Interviewer: The target is the epsilon chain of ATP synthase from Hyphomicrobiales. Its sequence is: MAQAFSFELVSPERLVLSESCTSVVVPGLDGFFTVLKDHSPVIASISPGVLEAEMEDGSKRDIYVRGGFADVANSGLKVLVEQALPIDELDHDKVAQLIKDAEEDVADAQSDDVRNEADLRLSRLHKLQAAVSK

The starting design, an 83-residue minibinder, is: SVPEREELFNYIRRALDLLAELKARAPRMDFEEILRRIERDVPPDAEMDRRLLEYLERELGGKGVVPVDDVMRGLINFHKENM

Where does it sit?

Designer: Its helices 1 and 4 lie against the target's strands, on a hydrophobic patch bordered by charges. Every structure and outcome here is computed, with nothing measured in a lab.

Interviewer: Take the binder mutant D17E+I76E. D17 grazes target F69, and I76 rests on target D71 and K78. What happens?

Designer: It is predicted to be strongly deleterious, with no reliable placement on the target. An acid beside target D71 may be repelled, though either replacement could contribute.

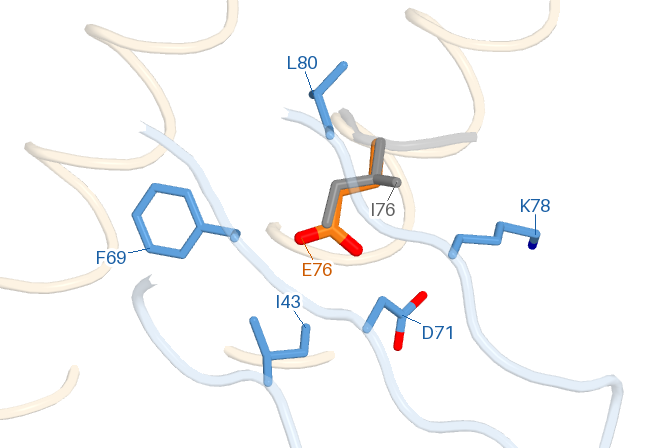
I76E is overlaid on the starting pose near target F69, D71 and K78, with the old side chain gray, the new one orange and target residues blue. These views use one predicted model apiece and draw its polar contacts as dashes; the discussion ignores those that don't recur across predictions.

Interviewer: And R13S+L16Y? R13 forms a salt bridge with target E82, while L16 touches target F69.

Designer: That is a poorer predicted binder than the start. Its pose is uncertain, but serine cannot keep the salt bridge, which may matter.

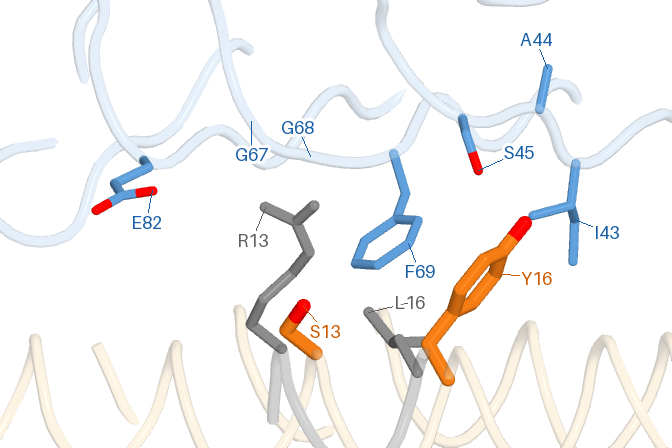
R13S and L16Y appear near target I43, F69 and E82.

Interviewer: What about R13H+I76E, at the residues facing target E82, D71 and K78?

Designer: The pair is predicted to be deleterious. There is no dependable pose to inspect, though histidine's shorter reach and an acid near target D71 are plausible causes.

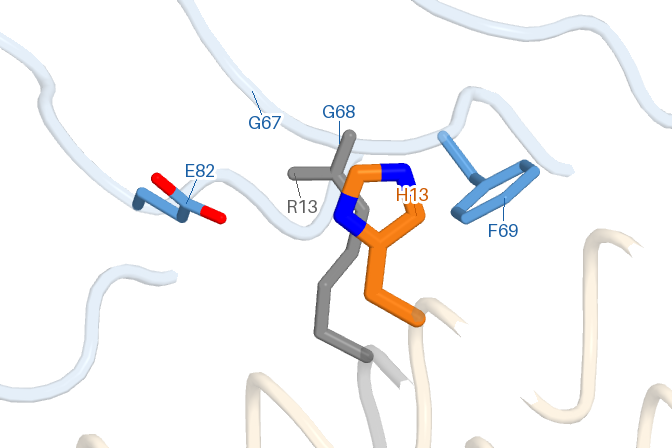
R13H is shown with target G67, F69 and E82.

Interviewer: How does E6K+L16W fare? E6 lies near the like-charged target E13, and L16 meets target F69.

Designer: It is a far better predicted binder and becomes the current lead. K6 touches target P12, while W16 covers target I43 and F69 and hydrogen-bonds to S45. Binder F9 and R13 also reach target F69, though binder M72 leaves it. Relieved repulsion and a broad ring with a hydrogen-bond donor may both help.

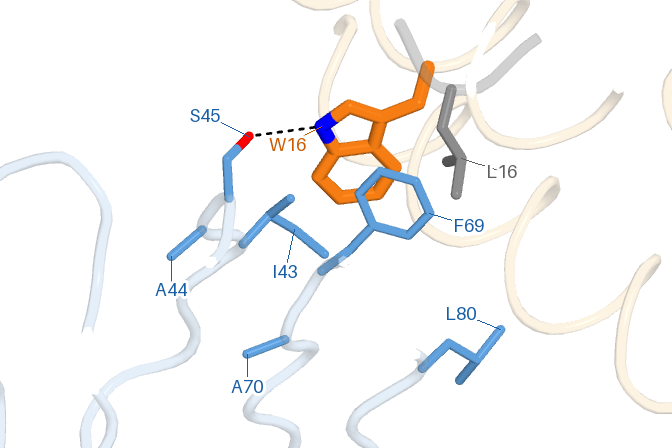
L16W sits beside target I43, S45 and F69.

Interviewer: On that lead, consider K23A+I76H. K23 brushes target I43, and I76 contacts target D71, K78 and L80.

Designer: The prediction is strongly deleterious, and the binder finds no trustworthy pose. A polar ring may fit badly in isoleucine's place.

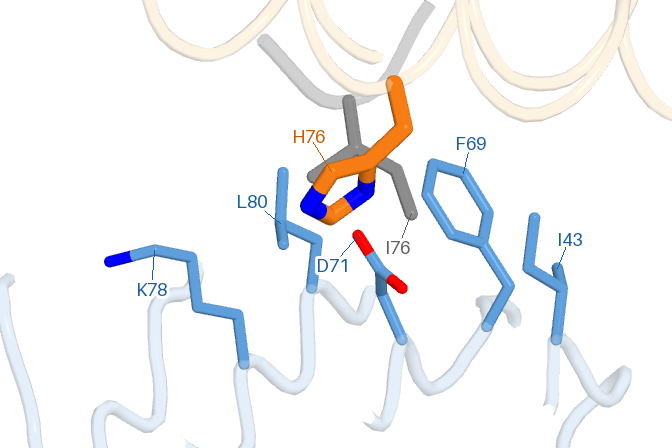
I76H is drawn among target D71, K78 and L80.

Interviewer: What of H79F+K80I? H79 leans on target L80, and K80 pairs with target E8 but lies near the positive target K78.

Designer: This is predicted to be strongly beneficial, so both replacements join E6K+L16W in the current lead. F79 spreads across target V10, S11, P12 and L80, and I80 meets target V10 and K78. Wider nonpolar packing and less repulsion probably outweigh the lost salt bridge.

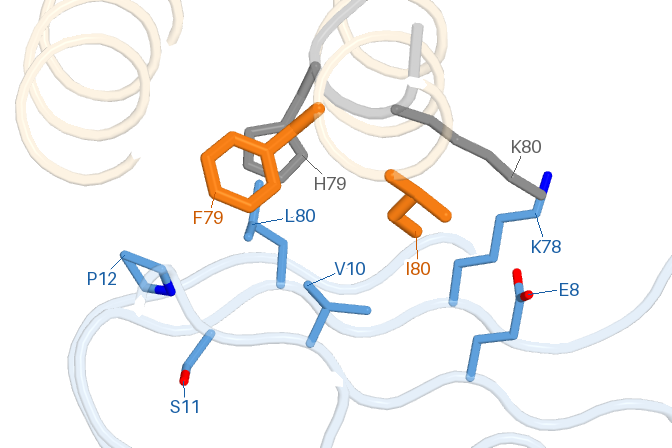
H79F and K80I face target V10, P12, K78 and L80.

Interviewer: And F9Y+I76Y? F9 nestles among target P12, F69, L80, V81 and E82, while I76 now touches target F69 and D71.

Designer: It is a much poorer predicted binder. Y9 loses target F69, Y76 shifts to target E8, K78 and L80, and binder W16 loses its hydrogen bond. The added bulk may unsettle the interface.

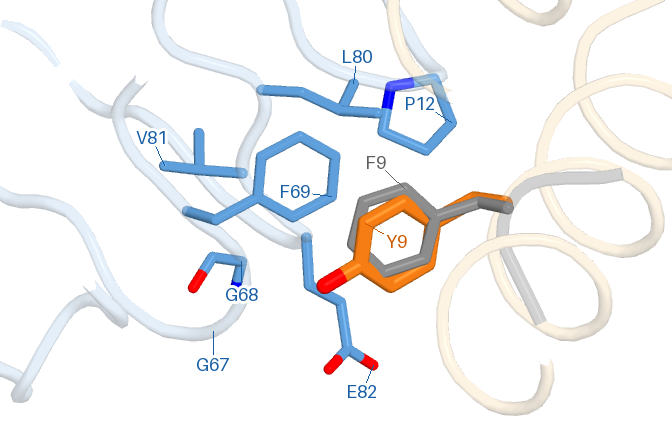
F9Y is shown with target P12, F69, L80 and E82.

Interviewer: K6R+F9E alters that same phenylalanine, plus a lysine that touches target P12 and pairs with target E13. What follows?

Designer: It is predicted to be neutral, so the lead stays. R6 keeps lysine's contacts, while E9 retains only target P12 and the like-charged E82. Binder I12 gains target L80, but the contacts don't fully explain this tolerance.

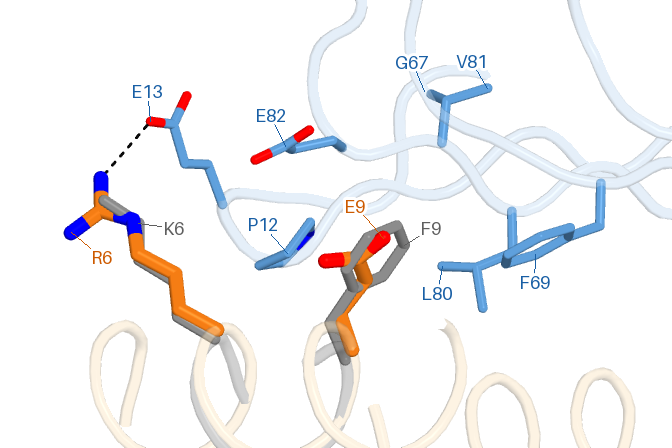
K6R and F9E appear near target P12, E13 and E82.

Interviewer: How about F9L+D69W? F9 occupies the patch around target L80, and D69 rests against target I43.

Designer: A strongly deleterious effect is predicted. L9 misses target F69 and V81, W69 touches target P41 and I43, and binder W16 loses its bond to target S45. The new tryptophan may crowd its neighbours, though its effect isn't isolated.

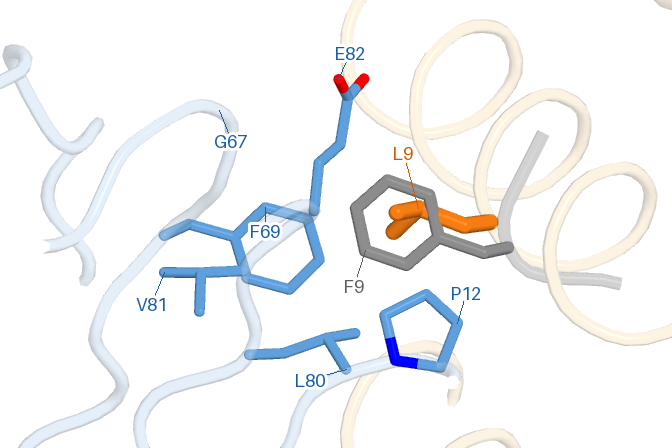
F9L lies among target P12, F69, L80 and V81.

Interviewer: What about K23A+E57Q, where neither residue consistently touches the target?

Designer: The prediction is neutral. Neither new side chain engages the target, which suggests that I76H drove the earlier loss with K23A, albeit on a different lead.

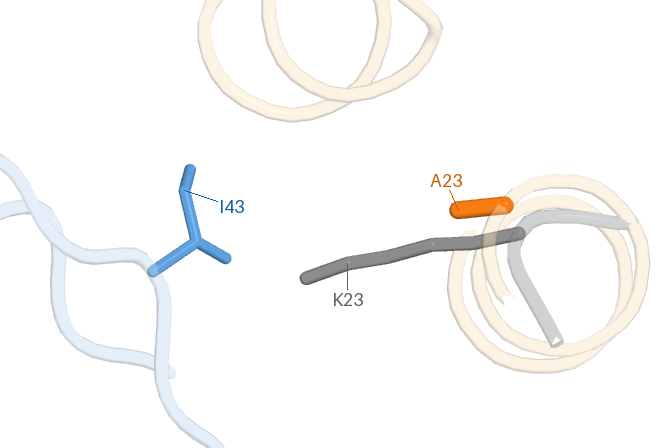
K23A is drawn with target I43.

Interviewer: And F9N+F79T? Both phenylalanines contact target P12 and L80, among others.

Designer: That mutant is a poorer predicted binder. N9 keeps only target P12, and T79 only target L80. Two small polar side chains probably leave this hydrophobic surface poorly covered.

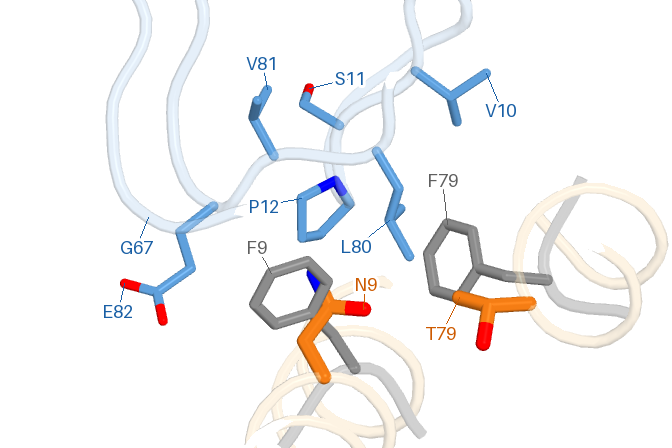
F9N and F79T face target V10, P12 and L80.

Interviewer: Consider R73K+F79L. R73 touches target I43 and pairs with target D71, while F79 spans target V10, S11, P12 and L80.

Designer: It is predicted to be deleterious. K73 preserves the salt bridge but loses target I43, and L79 reaches only target L80. Keeping the charge and hydrophobicity seems insufficient without the shape.

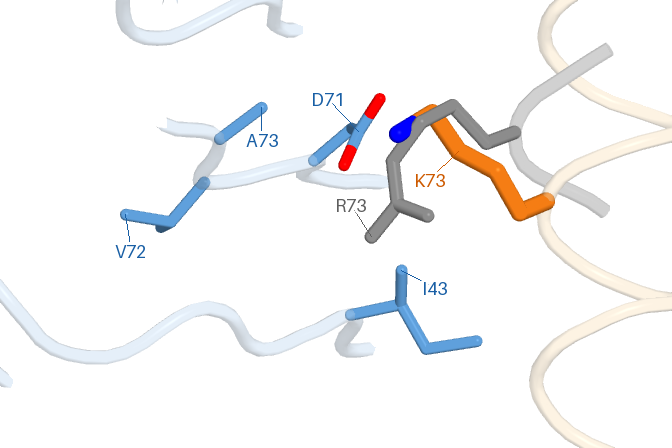
R73K sits near target I43 and D71.

Interviewer: What does R13M+I76E do? Both residues touch target F69, with R13 also bridging to target E82 and I76 meeting target D71.

Designer: It makes a poorer predicted binder. M13 lies against target G68 and F69 without the salt bridge, and E76 still packs but puts its charge beside target D71. Both changes plausibly worsen the electrostatics.

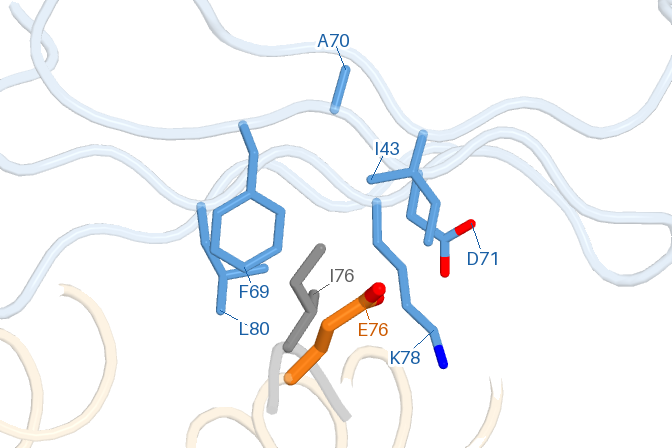
I76E is shown beside target F69, D71 and L80.

Interviewer: And K23A+R25E, at two helix 1 positions without lasting target contacts?

Designer: This pair is predicted to be neutral. Both stay off the interface, which is probably why even a charge reversal is tolerated.

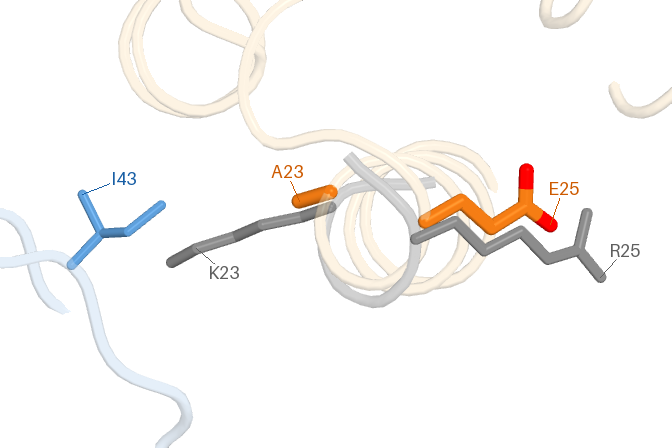
K23A and R25E appear with target I43.

Interviewer: How does F9M+R13Q compare? Both original residues contact target F69 and E82.

Designer: It comes out neutral in the prediction and isn't carried forward. M9 keeps phenylalanine's partners except target F69. Q13 touches that ring and hydrogen-bonds to target E82 and the G67 backbone, perhaps compensating for the salt bridge.

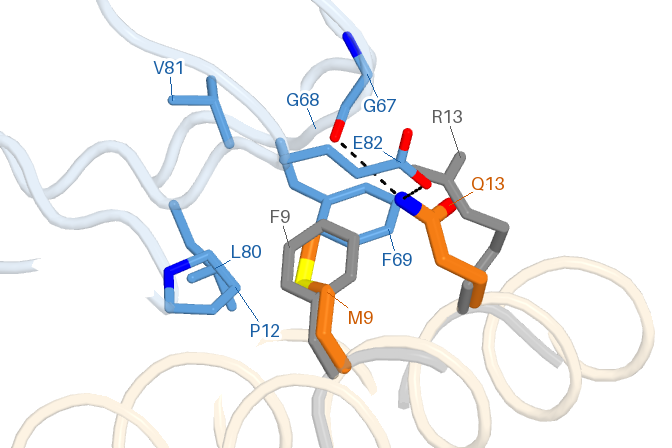
F9M and R13Q lie near target G67, F69, L80 and E82.

Interviewer: What about F9K+R73I? F9 covers the patch around target L80, and R73 pairs with target D71.

Designer: That is a far poorer predicted binder. K9 keeps most of the packing and bonds to the backbone of target G67. I73 touches target I43 and D71 but cannot form a salt bridge. That loss, or partly burying lysine's charge, may be responsible.

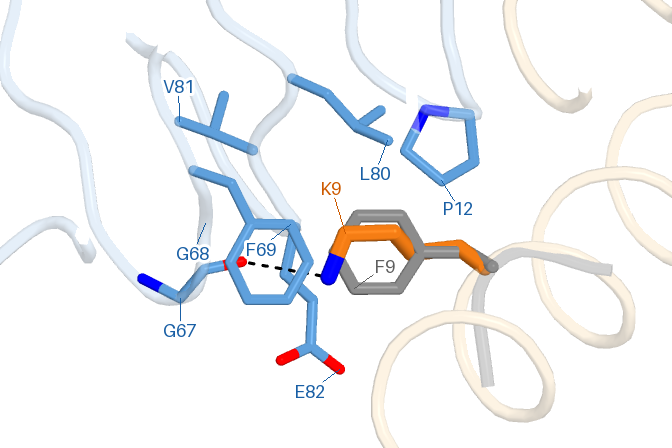
F9K is drawn among target P12, G67, L80 and E82.

Interviewer: And M72I+F79I? M72 rests on target I43, and F79 on target V10, S11, P12 and L80.

Designer: Together they are predicted to be strongly deleterious. I72 keeps target I43, I79 retains only target L80, and binder F9, R13 and I76 all lose target F69. Shorter, branched side chains may change how the helices seat.

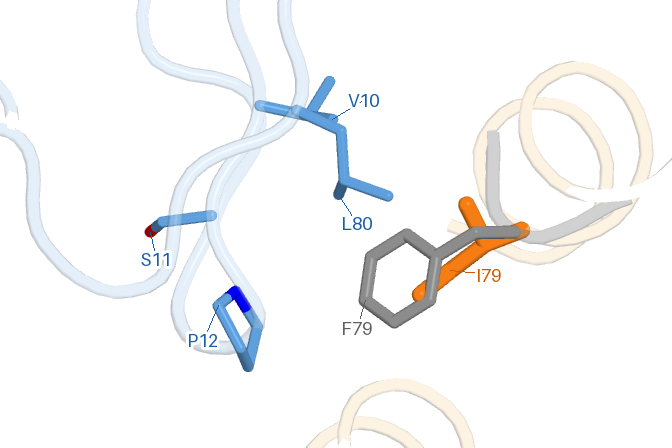
F79I faces target V10, S11, P12 and L80.

Interviewer: Which design ranks best overall?

Designer: The one carrying E6K+L16W+H79F+K80I, a far better predicted binder than the start, with a confidently modelled interface. Its sequence is: SVPERKELFNYIRRAWDLLAELKARAPRMDFEEILRRIERDVPPDAEMDRRLLEYLERELGGKGVVPVDDVMRGLINFFIENM

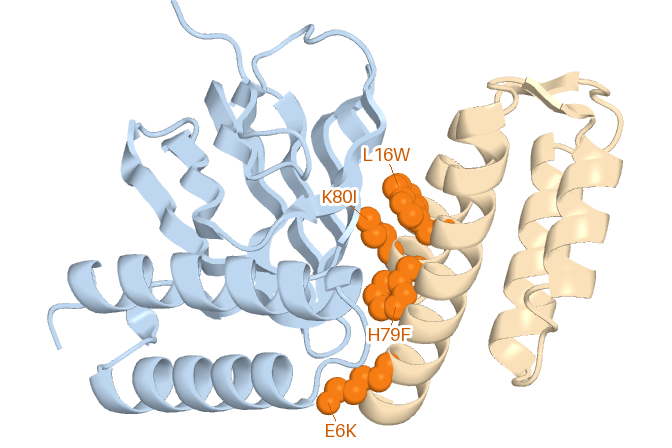
The whole complex shows the target in pale blue and the binder in pale orange, with side chains that differ from the start as orange spheres.

Interviewer: So what does this target want from a binder?

Designer: The predictions favor broad hydrophobic coverage with compatible charges around it. On helix 1, that means tryptophan at 16 over target I43, S45 and F69, and lysine or arginine at 6 near target E13. On helix 4, it means phenylalanine at 79 across target V10, P12 and L80, and nonpolar isoleucine at 80 beside target K78. These gains come in pairs, so individual shares are uncertain.

They also favor keeping binder I76, binder R73 opposite target D71, and a long polar side chain at 13 that reaches target E82. Binder position 9 packs widely as phenylalanine, yet accepts methionine or glutamate in the pairings seen. Judging from paired replacements, the things to avoid are acids or rings at 76, smaller side chains at 79, and possibly extra bulk at 69.